Interviewer: The target is the nickel-type superoxide dismutase maturation protease from Streptomyces, possibly one domain of it: MTERGSGPLLPFGVAEVTGPSMVPTLHHGDRLLVHYGAPLCPGAVAVLRHPLQQDLLIVKRLAERRGDGWWVLGDNRAAEAVDSRAFGTVPDELVLGRVRARYRGVRPGRQRSAGVVLAWLLSAVRPVPARPVSRRLRAR

The starting antibody Fv has heavy (HC) and light (LC) chains, each numbered sequentially: VH: QVQLVQSGAEVKKPGASVKVSCKAFGYTFTDFAIHWVRQAPGQGLEWVGWIDPDNIDINYAQKFQGRVTMTRDTSISTAYMELSRLRSDDTAVYYCARIGDYNPALAIWGQGTMVTVSS VL: DIQMTQSPSSVSASVGDRVTIACRASESVSKSLNWYQQRPGKAPQLLIYAASSLASGVPSRFSGSGSGTDFTLTINSLQPEDFATYYCQQRFNLPLTFGGGTKLEIK

Designer: All structures and effects on binding here are computed, not measured.

Interviewer: What does HC D54Q do?

Designer: Predicted binding is essentially unchanged, so the starting design stays. In CDR-H2, the aspartate forms a salt bridge with target R85, which glutamine only grazes. That charge pair seems to contribute little.

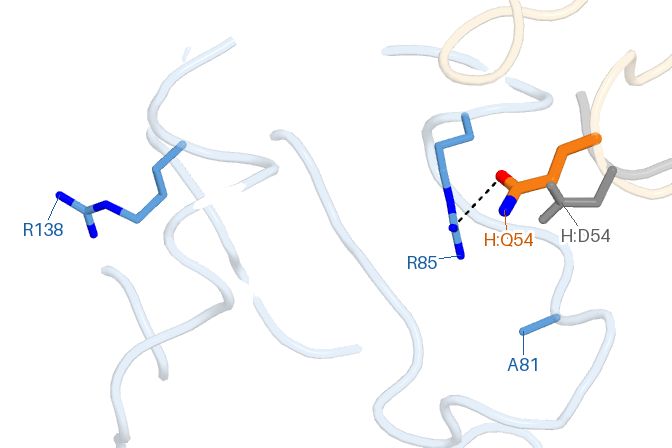
HC D54Q, with the old side chain in gray, the new in orange, and target A81, R85 and R138 in blue. Each close-up shows one of several predicted models, with close polar atoms joined by dashes; some don't hold up in repeat predictions, and the text doesn't count them.

Interviewer: What about LC R91I?

Designer: It is predicted to diminish binding sharply. This CDR-L3 arginine hydrogen-bonds to the backbone of target P51 and rests against target L52. Isoleucine's side chain cannot donate that bond, a possible cause, although the variant has no reliable modelled placement.

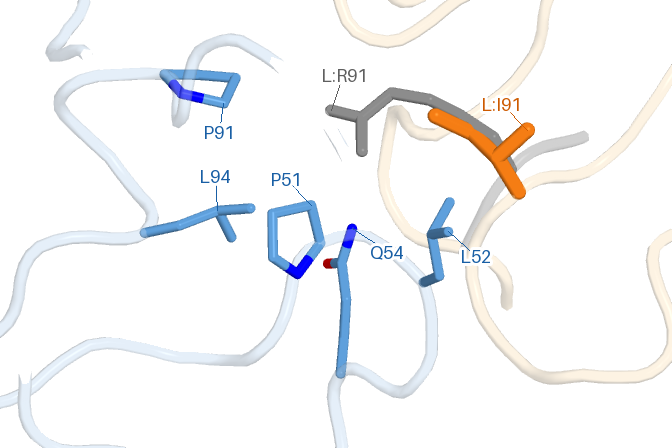
LC R91I near target P51, L52 and Q54.

Interviewer: How do HC I56S and LC F92R fare together?

Designer: Predicted binding stays about level, and the pair is not kept. Neither residue at HC 56, in CDR-H2, contacts the target steadily. The new CDR-L3 arginine adds a salt bridge to target D55, but HC A33 loses its contacts with target R85 and A86, and HC W50 leaves target L52. Gains and losses may cancel.

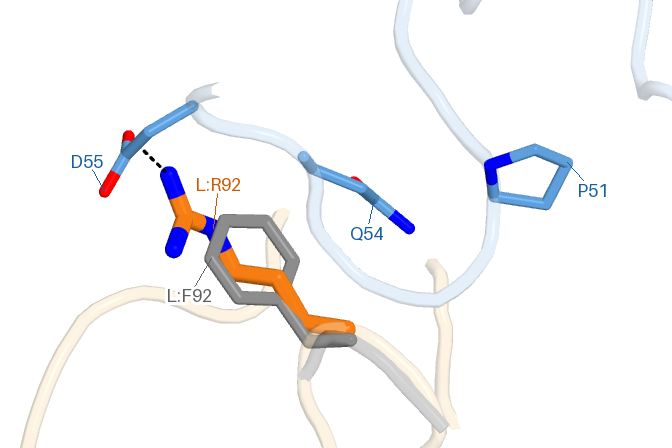
LC F92R beside target P51, Q54 and D55.

Interviewer: And HC D31E, in CDR-H1?

Designer: The modelled interaction gets weaker. Aspartate only brushes target W71 and R85, and glutamate keeps the charge while adding one methylene. The variant cannot be placed with confidence, so the contacts leave this loss unexplained.

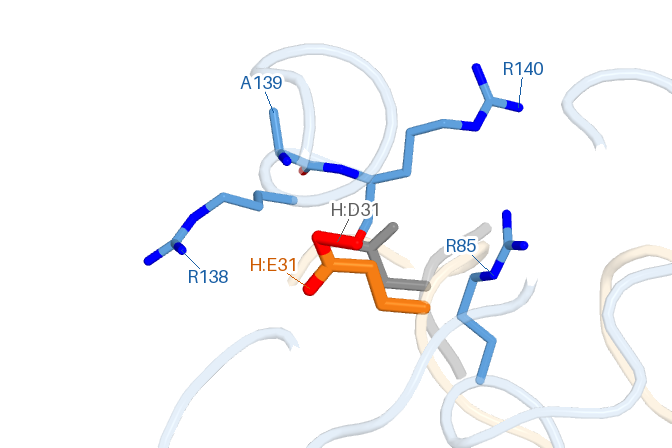
HC D31E with target R85, R138 and R140.

Interviewer: What happens with LC F92R alone?

Designer: Predicted binding is improved, making this the best design so far. Like phenylalanine, arginine lies against target Q54 and makes backbone-to-backbone hydrogen bonds with target Q53 and Q54. Its positive tip also pairs with target D55, which probably explains the gain. By comparison, HC I56S appears to have offset that benefit earlier.

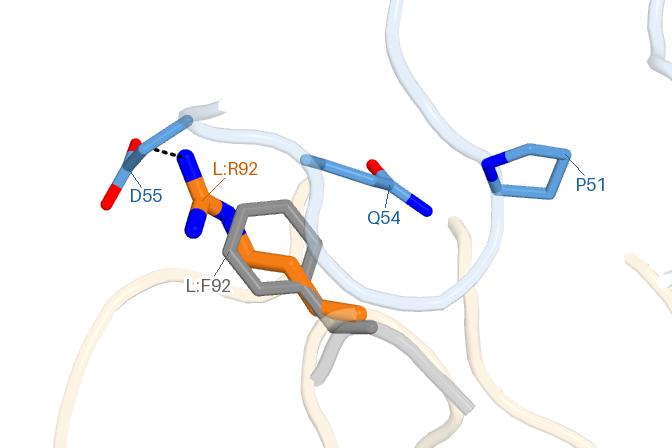
LC F92R with target P51, Q54 and D55.

Interviewer: Suppose HC D52I and HC I99V are added to that.

Designer: The modelled interface improves, and both join LC F92R in the best design so far. In CDR-H2, an aspartate that hardly reaches target A81 becomes an isoleucine nestled against target A86. In CDR-H3, isoleucine contacts target F87 and G88, whereas the smaller valine only skims G88. A nonpolar partner plausibly suits the target's alanine, but neither mutation can be credited separately.

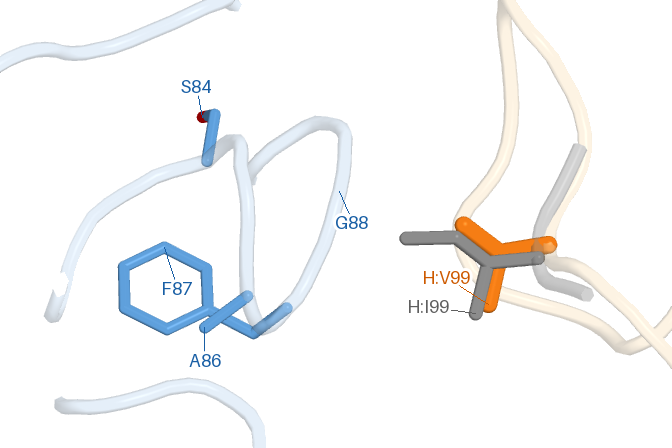
HC I99V near target A86, F87 and G88.

Interviewer: From there, what does HC D54Y change?

Designer: Predicted binding is much the same, so aspartate stays. In this design, HC D54 has only glancing contact with target E80 and A81. Tyrosine settles against target A81 and R85, but HC P53 loses its own contact with that arginine, perhaps an even trade.

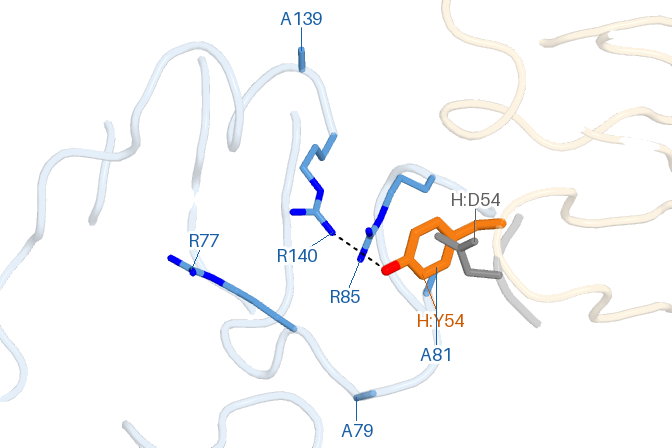
HC D54Y among target R77, A79, A81 and R85.

Interviewer: And glycine there, HC D54G?

Designer: The modelled interface deteriorates greatly. Glycine scarcely meets target E80, and contacts shift elsewhere. The backbone bond to target R85 passes from HC A33 to HC F32, and HC A33 bonds to target A86 instead. LC R91 gains a bond to target Q54, but HC A33 and W50 both lose their packing against target A86. Since glutamine and tyrosine are tolerated here, glycine's flexibility may be unsettling the loop.

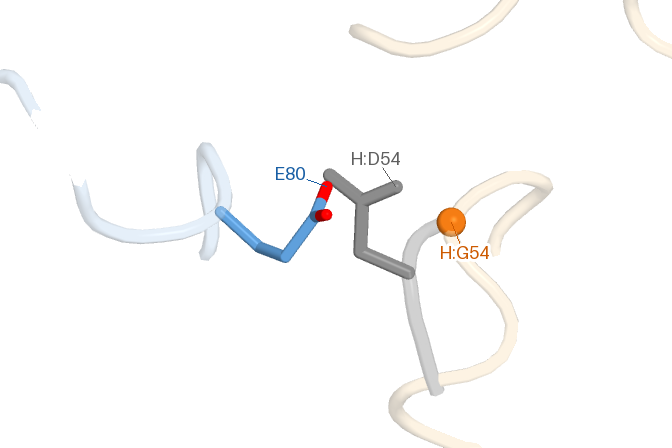
HC D54G near target E80, with the old binder laid onto the new pose.

Interviewer: What comes of HC A33M with LC N93W?

Designer: Predicted binding is greatly reduced, with no dependable bound structure. HC A33, in CDR-H1, bonds to the backbone of target R85 and sits against target A86. LC N93, in CDR-L3, bonds to the backbone of target Q54. Both replacements are bulkier, and either could crowd these close contacts.

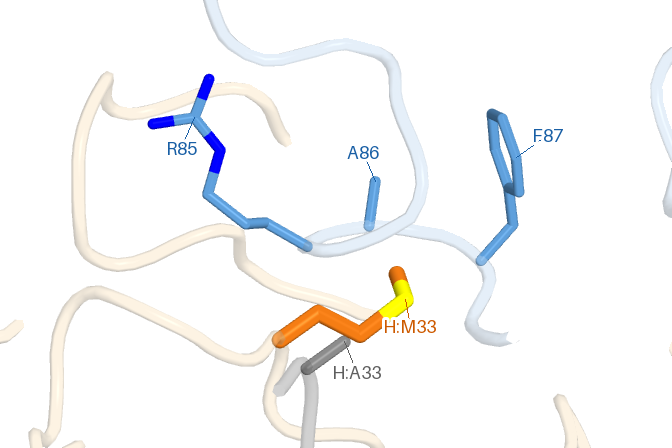
HC A33M beside target R85, A86 and F87.

Interviewer: How does LC R92N compare?

Designer: It is predicted to diminish binding. Asparagine still contacts target Q53 and Q54, but gives up the backbone-to-backbone bond with Q54 and the salt bridge to target D55. HC I52 gains packing, HC P53 and P104 lose theirs, and LC R91 switches its bond from target P51 to F87. The result supports a role for positive charge at LC 92.

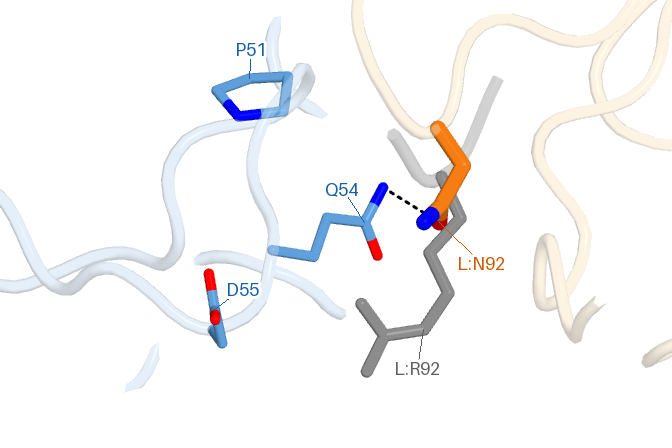
LC R92N with target P51, Q54 and D55.

Interviewer: What is the effect of LC R91Y?

Designer: The modelled interaction gets much weaker. Tyrosine leans on target L52, but the hydrogen bond to target P51 disappears, as does the contact between HC P53 and target R85. Aromatic packing apparently cannot replace arginine's long, flexible reach to the target backbone.

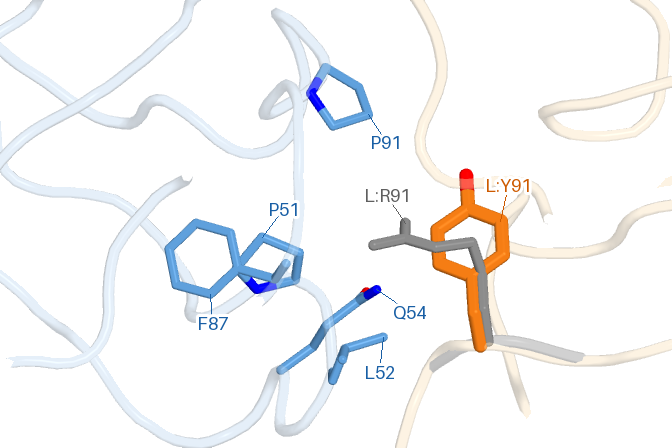
LC R91Y near target P51, L52 and F87.

Interviewer: And LC R92L combined with LC N93K?

Designer: Predicted binding falls steeply. Leucine cannot form the salt bridge to target D55, and lysine may be too long to reproduce asparagine's bond to the backbone of target Q54. The bound arrangement is uncertain, and the two effects cannot be separated.

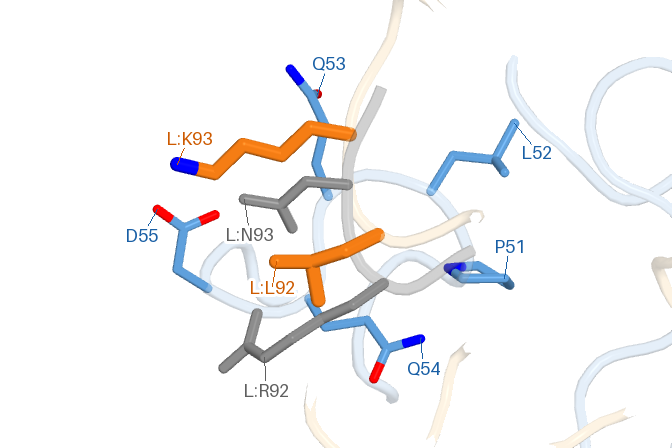
LC R92L and LC N93K alongside target Q53, Q54 and D55.

Interviewer: What does LC R91G do?

Designer: The modelled interface deteriorates severely, and no trustworthy pose emerges. Glycine has no side chain to reach the backbone of target P51. With isoleucine and tyrosine also faring poorly, the position seems to need arginine's particular hydrogen bonding, beyond simply filling space.

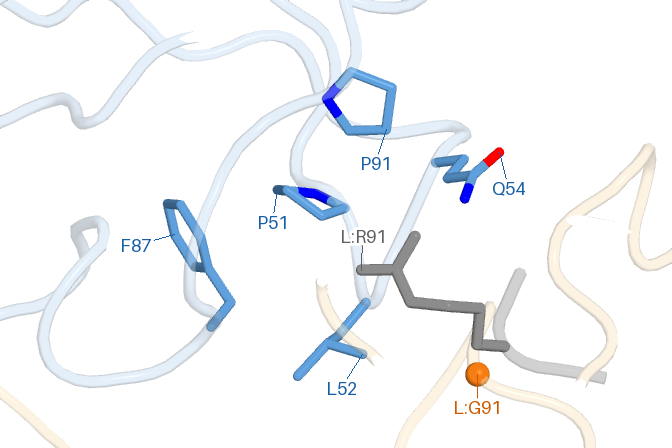
LC R91G with target P51, L52 and F87.

Interviewer: What if HC F32Y accompanies LC R91G?

Designer: Predicted binding is reduced relative to the best design so far. Glycine loses the hydrogen bond and only grazes target P51, L52 and Q54. In CDR-H1, tyrosine keeps phenylalanine's contact with target W71 and adds a hydrogen bond to target R66. The loss is smaller than with LC R91G alone, so tyrosine may partly compensate, though its effect with LC R91 intact is unknown.

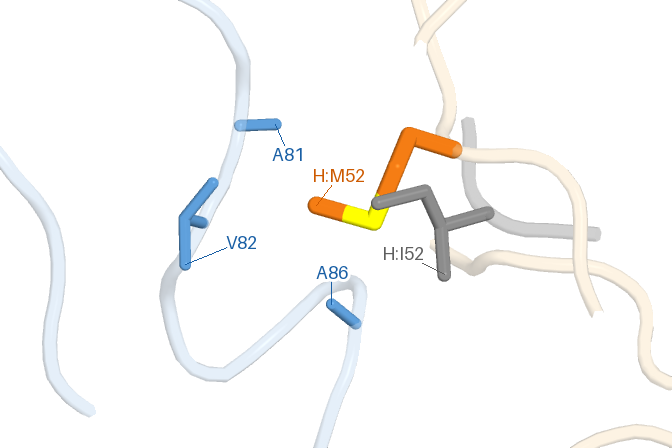
HC I52M near target A81, V82 and A86.

Interviewer: That leaves the pairing of HC I52M with HC Y102V to compare. How does it fare?

Designer: The modelled interaction weakens. Methionine keeps the contact with target A86 and adds target V82. In CDR-H3, tyrosine lies against target R66, whereas valine barely reaches target R66, G67 and T89, and HC P104 loses target P91. Losing the ring may outweigh the added packing, but either mutation could be responsible.

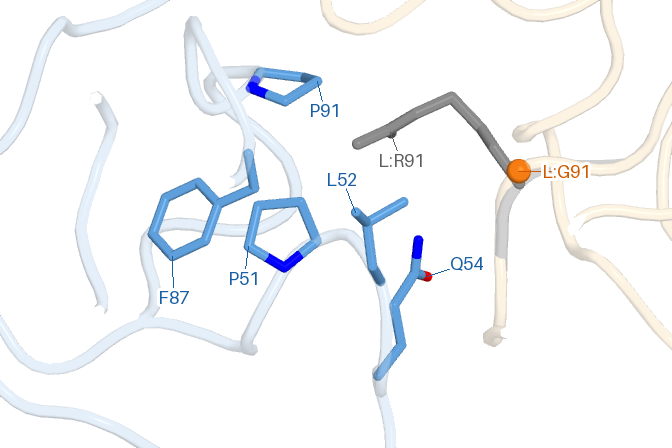
LC R91G beside target P51, L52 and Q54.

Interviewer: How about LC N93W by itself?

Designer: It is predicted to diminish binding substantially. Asparagine's bond to the backbone of target Q54 gives way to tryptophan packing against target D55, and LC R92 loses its salt bridge there. HC A33 and P53 also lose packing. The large ring seems to disrupt its neighbour, and could be enough to explain the earlier loss alongside HC A33M.

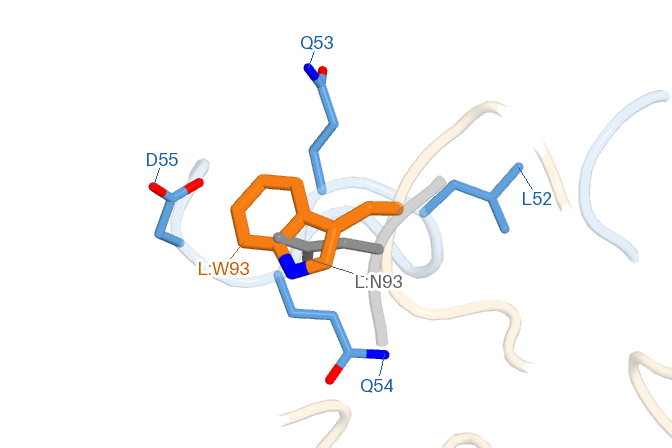
LC N93W near target Q53, Q54 and D55.

Interviewer: And HC D31S with HC P104A?

Designer: Predicted binding is strongly reduced. Serine rests against target R85, which aspartate only brushes, while HC P53 loses its contact there. In CDR-H3, proline's contact with target P91 is exchanged for alanine's with target G88. Removing proline may loosen the loop, but HC 31 is also sensitive to change, so the cause remains open.

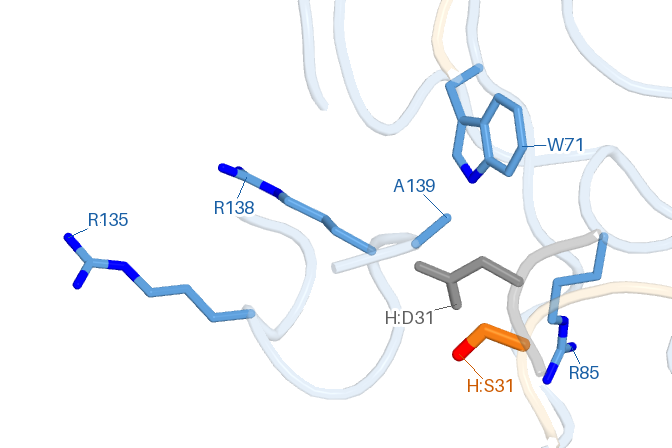
HC D31S with target W71, R85 and R138.

Interviewer: Which design comes out best overall?

Designer: The one carrying LC F92R, HC D52I and HC I99V. Its predicted binding is greatly improved over the start, with moderate confidence in the modelled interface.

Its sequence is: VH: QVQLVQSGAEVKKPGASVKVSCKAFGYTFTDFAIHWVRQAPGQGLEWVGWIIPDNIDINYAQKFQGRVTMTRDTSISTAYMELSRLRSDDTAVYYCARVGDYNPALAIWGQGTMVTVSS VL: DIQMTQSPSSVSASVGDRVTIACRASESVSKSLNWYQQRPGKAPQLLIYAASSLASGVPSRFSGSGSGTDFTLTINSLQPEDFATYYCQQRRNLPLTFGGGTKLEIK

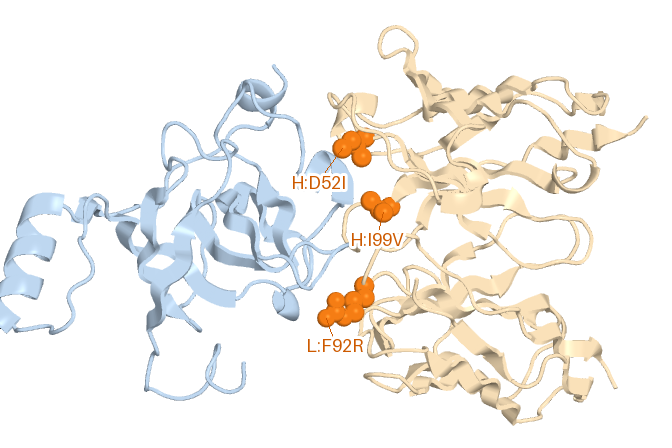
The final complex, with the target pale blue, the binder pale orange and side chains that differ from the start as orange spheres.

Interviewer: What does this target want from a binder?

Designer: The predictions favor a CDR-L3 that hydrogen-bonds along the target loop from P51 to D55. That means arginine at LC 91 for the backbone of target P51, arginine at LC 92 for target D55, and a compact asparagine at LC 93 for the backbone of target Q54. LC L94 and S32 add contacts with target L52 and Q54, respectively.

On the heavy chain, they favor largely nonpolar packing around target R85 and A86, supplied by HC A33, W50, I52 and P53, with HC V99 accompanying the isoleucine. Aromatic rings at HC 32 and 102 meet target W71 and R66, HC D101 bonds to target R66 and T89, and HC P104 meets target P91.

They disfavor replacing LC R91, removing the charge at LC 92, tryptophan at LC 93, glutamate at HC 31 and glycine at the otherwise tolerant HC 54. An added contact seems most useful when the existing ones survive it.